Side-chain variants of a minibinder for a MarR regulator

The target was a MarR DNA-binding transcription regulator from Lactobacillaceae.

Target sequence: MDKKIEILRFLIKSCERESLYVFNNLLKDLELTSNQVEAITILNSYGAMSVKELGNLLICEKKSPSRLVQSLIKKKLLIKKVDKTDKRVSLIELTAQGKKLIPEINAANEKFNRIIEKKIHNSNQVDELIDILQEYLGGTDSLSKIHRRYDIDK

Starting minibinder sequence: VSEAELAGLPPAEREEARHLARRLAKLKAWLRDVLAEATPGDPDDAAEIRRLRRRIEDTRREIREILQ

Here is the predicted structure of the unmutated complex.
């Protein structure tokens, strides 16, 4: 029992690390990190929002993603604007330049999904793994963010 | 948005309408979670609810504009 749980812990850690290596390589020609792509994808999906609201949706950040947002503004992929109804709130949104990256980001995601599908052939095993991982993450903010972003019943 | 309404659009507008429909669904799910977790009387929660409702309305309006 103890050896099995230790093996599981290291397998989960290794899956995350190896997946990041693969995905970052797929993104290298775009000059984007996986965290930057997550932020761009959320803003494309939801539209303009505050930095705090983005942090509530991001899995890659536990707190305010101010540094991540700043890096994307420097690349001219995001723009800040003042909320007309509350001047103390800044909203962020994709620029036209940021929107032009979406097809290539989608292509990278599709390639990544195919790589995983080649490794886990049986879709029933994928469903079971999802159920197991949701139990593992039960009660965490990360699971809540996943359910919110994918509209999964809690 | 129904498939009949989408079928009458040029391909680019059809894809944009689908994109906005997906956004609308995501915003509604987000509002549902925020309403379930909001603290009564908290001004920050109230402001977030107002912003989400406005974004939902704006998204509906954008869809209507494409369908005209």
């Amino acid at each position: 029992m103890d050896k099995k749980i230790e093996i599981l812990r290291f397998l989960i850690k290794s899956c995350e690390r190896e997946s990041l290596y693969v995905f970052n390589n797929l993104l290298k020609d775009l000059e984007l990190t996986s965290n930057q792509v997550e932020a761009i994808t959320i803003l494309n999906s939801y539209g303009a929002m505050s930095v705090k609201e983005l942090g509530n949706l991001l899995i890659c950040e536990k707190k305010s993603p101010s540094r991540l947002v700043q890096s994307l503004i420097k690349k001219k992929l995001l723009i800040k604007k003042v909320d007309k109804t509350d001047k103390r709130v800044s909203l962020i949104e994709l620029t036209a330049q940021g929107k032009k990256l979406i097809p290539e980001i989608n292509a990278a995601n599709e390639k990544f999904n195919r790589i995983i599908e080649k490794k886990i052939h049986n879709s029933n095993q994928v469903d079971e793994l999802i159920d197991i991982l949701q139990e593992y993450l039960g009660g965490t903010d990360s699971l809540s963010k996943i359910h919110r972003r994918y509209d999964i019943d809690k | 948005v129904s498939e009949a309404e989408l079928a009458g659009l040029p391909p680019a507008e059809r894809e944009e309408a689908r994109h906005l429909a997906r956004r609308l669904a995501k915003l509604k799910a987000w509002l549902r979670d925020v309403l379930a977790e909001a603290t009564p009387g908290d001004p920050d929660d109230a402001a977030e609810i107002r912003r989400l409702r406005r974004r939902i309305e704006d998204t509906r309006r954008e869809i209507r504009e494409i369908l005209q």

All structures and outcomes described here were predicted by a model and have not been verified by experiment.

Step 1. The mutation W30→H replaced a tryptophan on binder helix 2 that lay against target residues Y46, M49, E53, L57 and R148. Predicted binding was greatly reduced, and the starting sequence remained the working design. Histidine reached only Y46 and R148, probably because its smaller, more polar ring could not cover this partly hydrophobic patch.

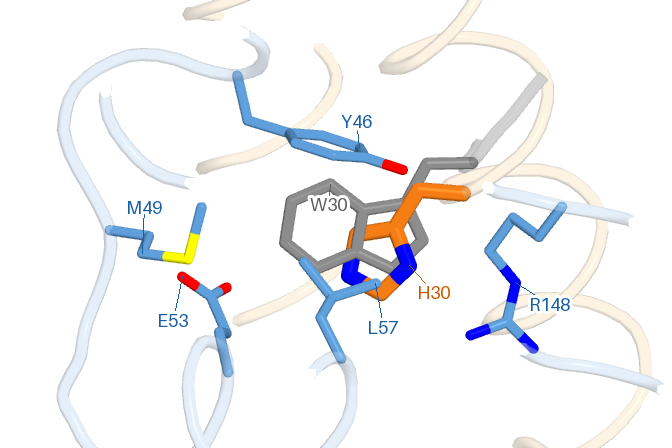
W30→H, with the old side chain in gray, the new one in orange, and target Y46, M49, E53, L57 and R148 in blue. Dashes in these pictures mark polar contacts in a single prediction; the description keeps to bonds found in a majority of the models.

Step 2. A29→R + L35→E changed a helix 2 alanine that touched target D151 and a leucine with no lasting target contact. The modelled interface improved, and both mutations entered the working design. R29 hydrogen-bonded to the backbone of target H147 and rested against R148, Y150 and D151, while binder E35 stayed clear of the target. Arginine's reach plausibly helped, although neither mutation was tested alone.

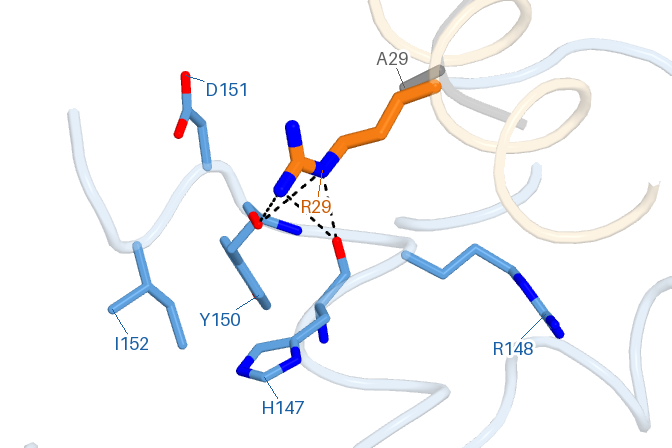
A29→R beside target H147, R148, Y150, D151 and I152.

Step 3. W30→I + R54→N altered the tryptophan on the target's Y46 patch and a helix 3 arginine that formed a salt bridge with target D83 and a hydrogen bond with T85. The modelled interface deteriorated sharply, so the pair was discarded. I30 retained only target Y46 and L57, and N54 merely grazed target T85. Both shorter side chains gave up contacts, and either could have contributed.

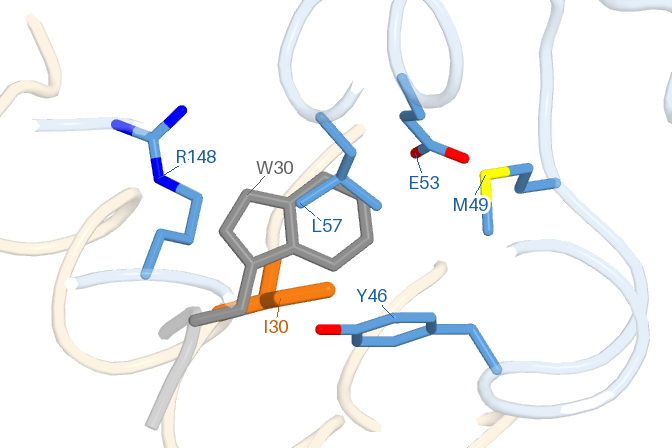
W30→I among target Y46, M49, E53, L57 and R148.

Step 4. K26→P + D33→S affected helix 2, where the lysine touched target S45, Y46 and the R149 backbone, and the aspartate bonded to the target's R148 backbone. Predicted binding fell steeply, and neither mutation was kept. P26 touched only target Y46, S33 met R148 without bonding, and binder H19 and R23 lost their hydrogen bonds to the target backbone. Proline lacks the amide hydrogen a helix relies on, so a distorted helix may explain these wider losses.

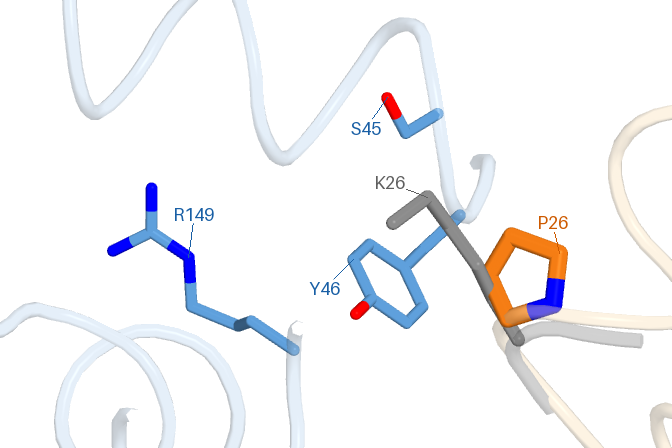
K26→P with target S45, Y46 and R149.

Step 5. In R23→S + D44→Q, the original helix 2 arginine hydrogen-bonded to the backbone of target N44 and S45, while the helix 3 aspartate brushed target K52. Predicted binding was much reduced, and the working design stood. The variant could not be placed reliably on the target, leaving its contacts unknown. Loss of an arginine anchor is one possible cause.

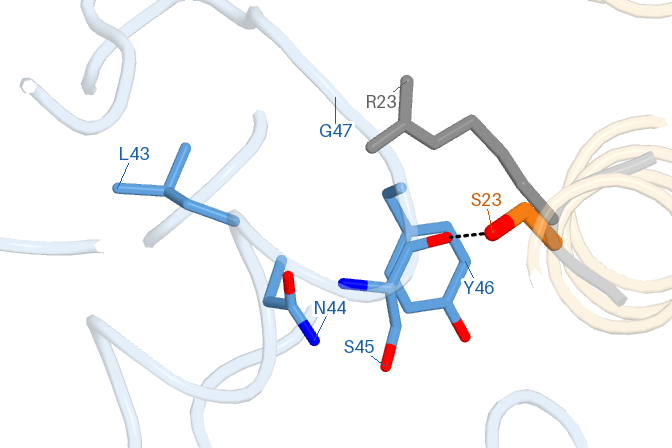
R23→S with the target segment from L43 to G47.

Step 6. H19→F + W30→Y exchanged two rings on helix 2: the histidine bonded to the backbone of target N44, and the tryptophan spanning the Y46 patch. The modelled interface deteriorated, and the variant was set aside. F19 touched target N44 without a hydrogen bond, and Y30 lost target Y46 and M49. Phenylalanine has no polar group and tyrosine has a narrower ring than tryptophan, so both may have cost something.

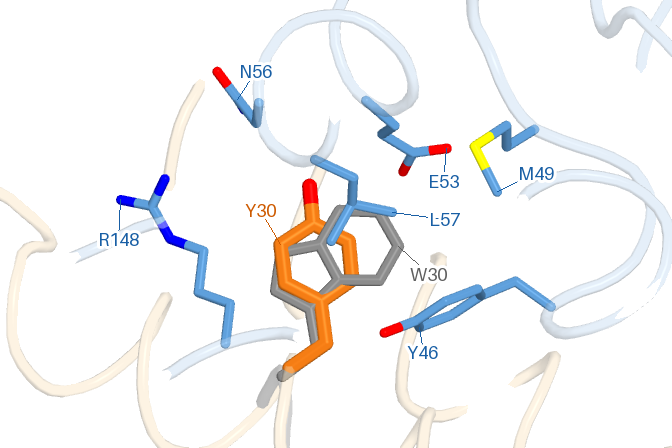
W30→Y among target Y46, M49, E53, N56, L57 and R148.

Step 7. On helix 3, A47→E + E48→M replaced an alanine without a stable target contact and a glutamate that only skimmed target N56. Predicted binding was improved, and the working design took both mutations. M48 settled against target E53 and N56, while binder W30 and E37 gained hydrogen bonds to target N56 and S144, respectively. A neutral chain probably suited the surroundings of E53 better than an acid did. E47 sat near the like charge of target D86, and its own effect was not isolated.

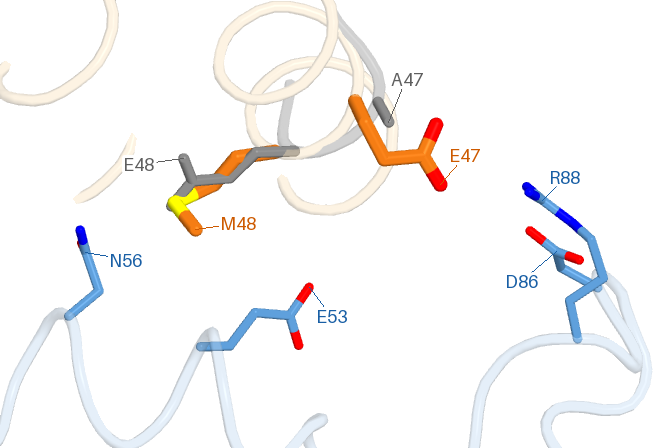
A47→E + E48→M with target E53, N56, D86 and R88.

Step 8. W30→F + E47→M changed the tryptophan, now bonded to target N56, and the glutamate near target D86. The pair reduced predicted binding and was dropped. F30 lost that bond and its contacts with target M49 and E53, while M47 made only glancing contact with target D86 and V89. Any relief of charge repulsion apparently failed to offset the smaller ring.

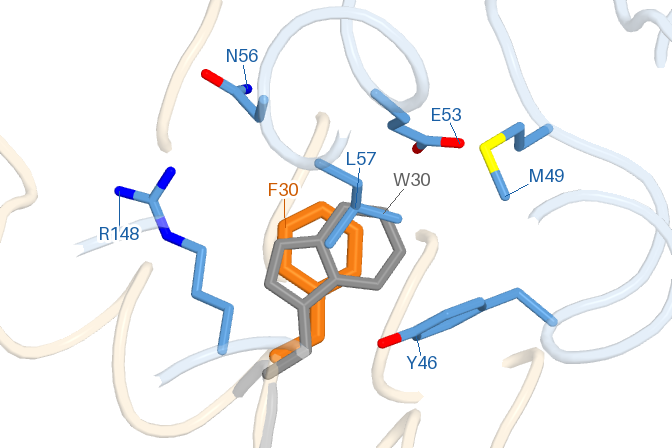
W30→F among target Y46, M49, E53, N56, L57 and R148.

Step 9. E37→T shortened a helix 2 residue that had a hydrogen bond to target S144 and a salt bridge to target R148. Predicted binding was essentially unchanged, and the working design retained glutamate. T37 made no persistent target contact, which suggests that those polar links added little net benefit.

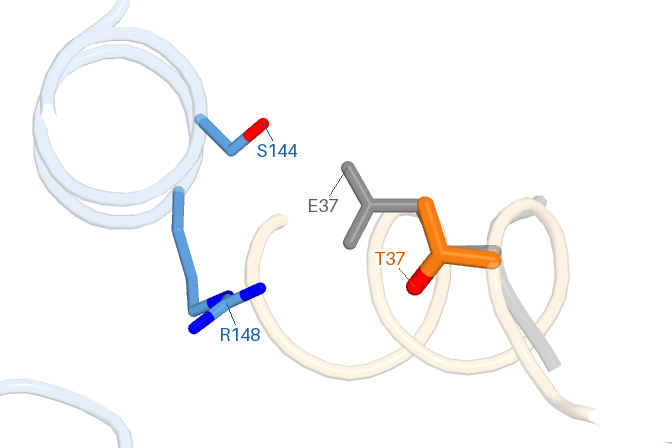
E37→T near target S144 and R148.

Step 10. W30→F + R55→G replaced the tryptophan on the target's Y46 patch and a helix 3 arginine that bonded to the Y46 backbone and paired with target E53. The modelled interface deteriorated, and neither mutation was carried forward. F30 lost target M49 and the bond to N56, and G55 no longer engaged the target. Glycine can also loosen a helix, but its share of the loss could not be separated.

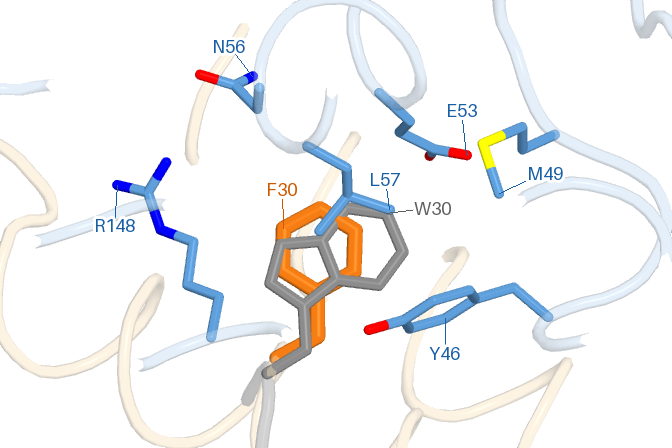
W30→F facing target Y46, M49, E53, N56, L57 and R148.

Step 11. R23→D + E47→D put aspartate in place of the arginine bonded to target N44 and S45 and the glutamate beside target D86. A large reduction in predicted binding ruled the pair out. D23 made no lasting contact, binder H19 lost target N44, and D47 touched target V89 while staying close to D86. Binder R22 newly paired with target D151, suggesting that helix 2 shifted once the bonds from position 23 were gone.

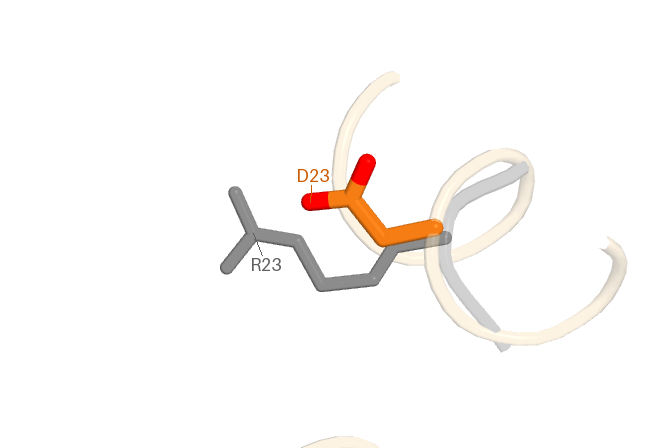
R23→D, with the previous binder superimposed on the new pose.

Step 12. R23→M alone replaced the arginine that lay along target S45 and Y46 and bonded to the N44 and S45 backbone. Predicted binding was reduced, so arginine stayed. Methionine fitted against target S45, Y46 and G47 but formed no hydrogen bonds. A long chain thus seemed to do only part of the job, with arginine's charged, hydrogen-donating tip supplying the rest.

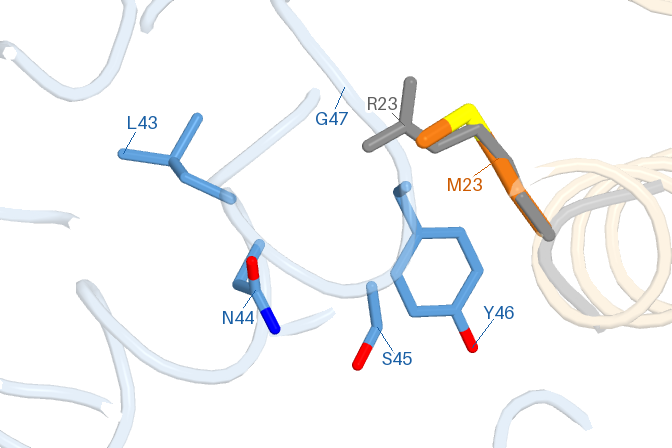
R23→M alongside target L43, N44, S45, Y46 and G47.

Step 13. R23→K + M48→R changed the same backbone-bonding arginine and the methionine resting on target E53 and N56. The modelled interface deteriorated, leaving the working design as it was. K23 touched only target Y46, R48 scarcely reached target N56, and binder W30 lost its hold on N56. Positive charge alone appeared unable to preserve the contacts at position 23, though the change at 48 may have mattered too.

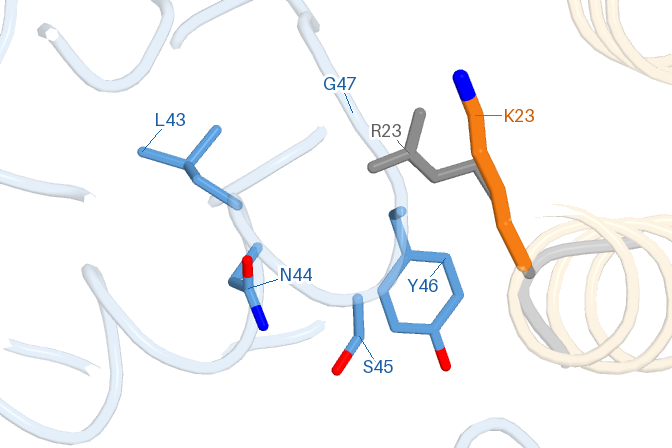
R23→K with the target segment from L43 to G47.

Step 14. K26→E reversed the charge of the helix 2 lysine lying against target S45 and Y46. Predicted binding was severely reduced, and the mutation was rejected. E26 kept only Y46, and binder R29 lost a hydrogen bond to the backbone of target Y150. Target helices end at Y46 and R149, and their exposed carbonyl oxygens probably favored a positive neighbor over a negative one.

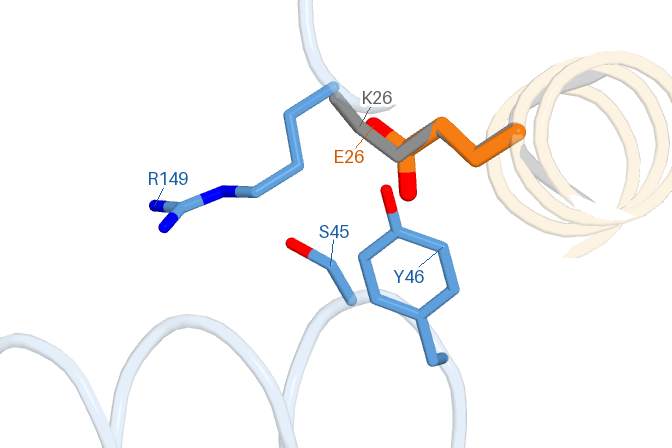
K26→E near target S45, Y46 and R149.

Step 15. R29→A + M48→E restored two starting residues. The arginine had touched target H147, R148, Y150 and D151, forming a salt bridge with the last, and the methionine had covered target E53 and N56. The modelled interface deteriorated, so R29 and M48 remained. A29 reached only target D151, E48 hardly met target N56, and binder W30 again lost N56. The result supported the value of R29 and M48 as a pair without dividing the credit.

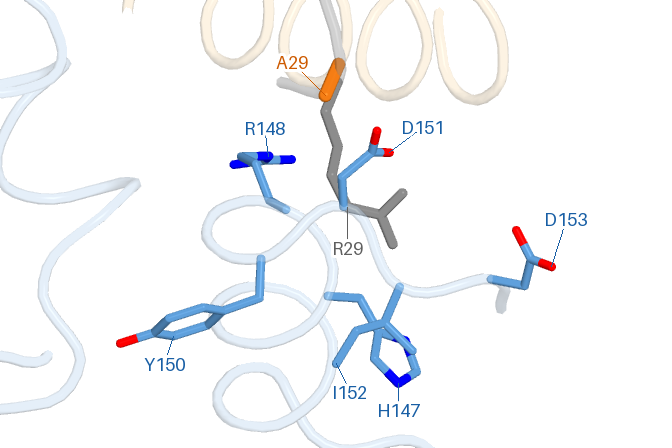
R29→A beside target H147, R148, Y150, D151, I152 and D153.

Step 16. W30→F was made by itself, replacing the ring that covered the target's Y46 patch and bonded to N56. Predicted binding was reduced, and tryptophan was retained. Phenylalanine preserved most of the packing but lost target M49 and the N56 hydrogen bond. Every replacement tried here had lost M49, suggesting that the breadth of the indole ring mattered along with its NH donor.

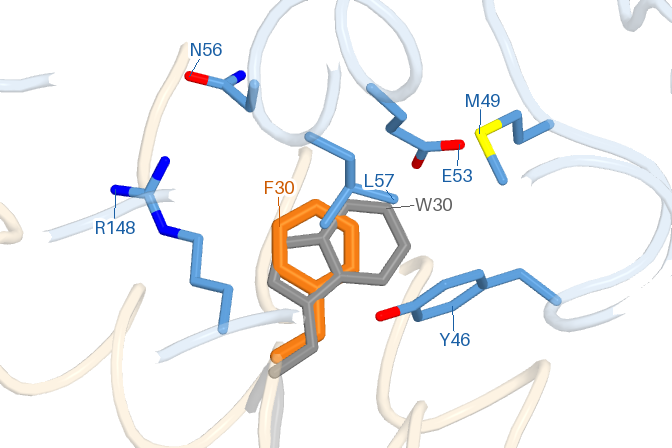
W30→F with target Y46, M49, E53, N56, L57 and R148.

Step 17. E37→L substituted a hydrophobic side chain for the glutamate linked to target S144 and R148. There was no appreciable change in predicted binding, and the mutation was not adopted. Leucine only brushed those residues. As with threonine, the polar links seemed dispensable, perhaps because water competes well for such partners.

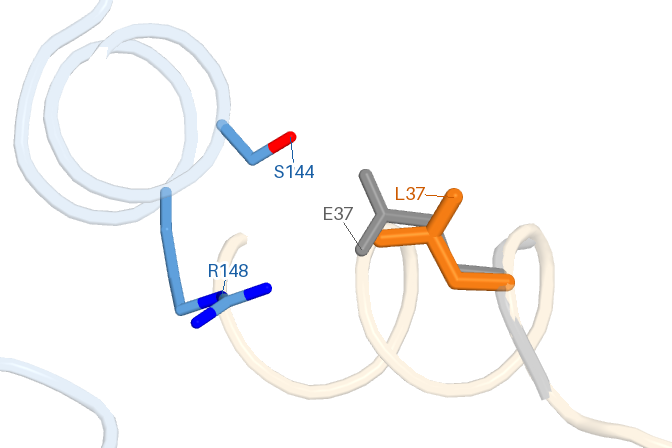
E37→L near target S144 and R148.

Step 18. D33→H replaced a helix 2 aspartate that formed a salt bridge with target R148. The modelled interface improved, and histidine joined the working design. H33 lay against target H147 and R148 and hydrogen-bonded to the H147 backbone. This fit apparently outweighed the lost salt bridge, as well as the loss of links from binder E37 to target S144 and from binder R54 to target D83.

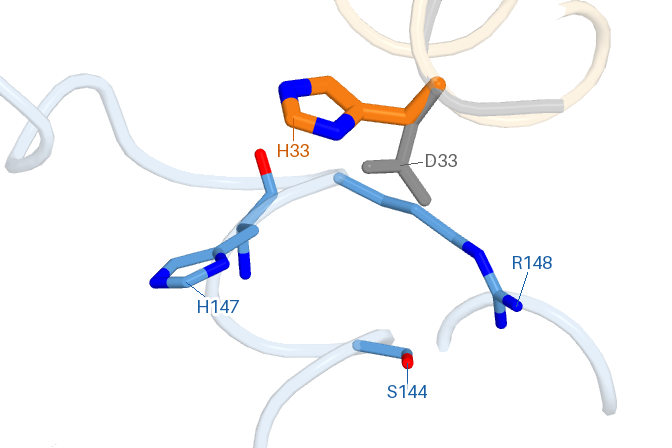
D33→H with target S144, H147 and R148.

The working design after step 18 ranked highest in the series. It carried A29→R + D33→H + L35→E + A47→E + E48→M, and its predicted binding was greatly improved over the start, with a confidently modelled interface.

Final sequence: VSEAELAGLPPAEREEARHLARRLAKLKRWLRHVEAEATPGDPDDAEMIRRLRRRIEDTRREIREILQ

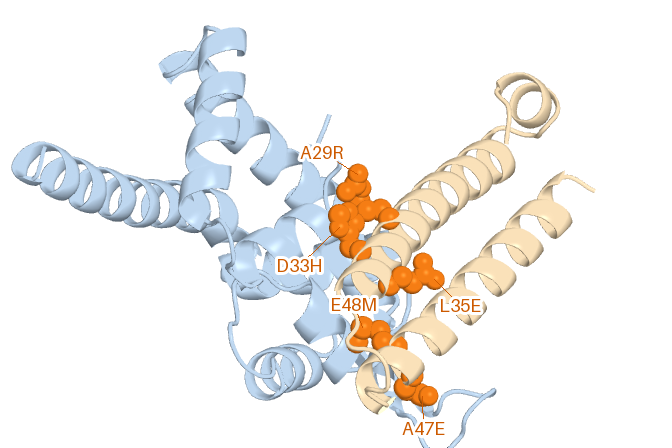
The final complex, with the target in pale blue, the binder in pale orange, and side chains that differ from the start as orange spheres.

Against this target, the predictions favor an interface carried mainly by binder helix 2. They favor tryptophan at position 30 to span target Y46, M49 and L57 and bond to N56, arginine at 23 to bond to the backbone of target N44 and S45, and lysine at 26 beside target S45 and Y46. Histidine suits position 33 better than aspartate, meeting target H147 and R148. Arginine at 29, reaching the target loop around D151, and methionine at 48 on helix 3, over target E53 and N56, are also favored, though supported only by paired mutations. Binder H19, R54 and R55 are reasonable to keep, but none was changed alone, and position 37 tolerated both threonine and leucine. The predictions argue against smaller side chains at 30, even aromatic ones, replacements that forfeit the backbone bonds at 23, negative charge at 26 and probably at 23, and most likely proline within helix 2.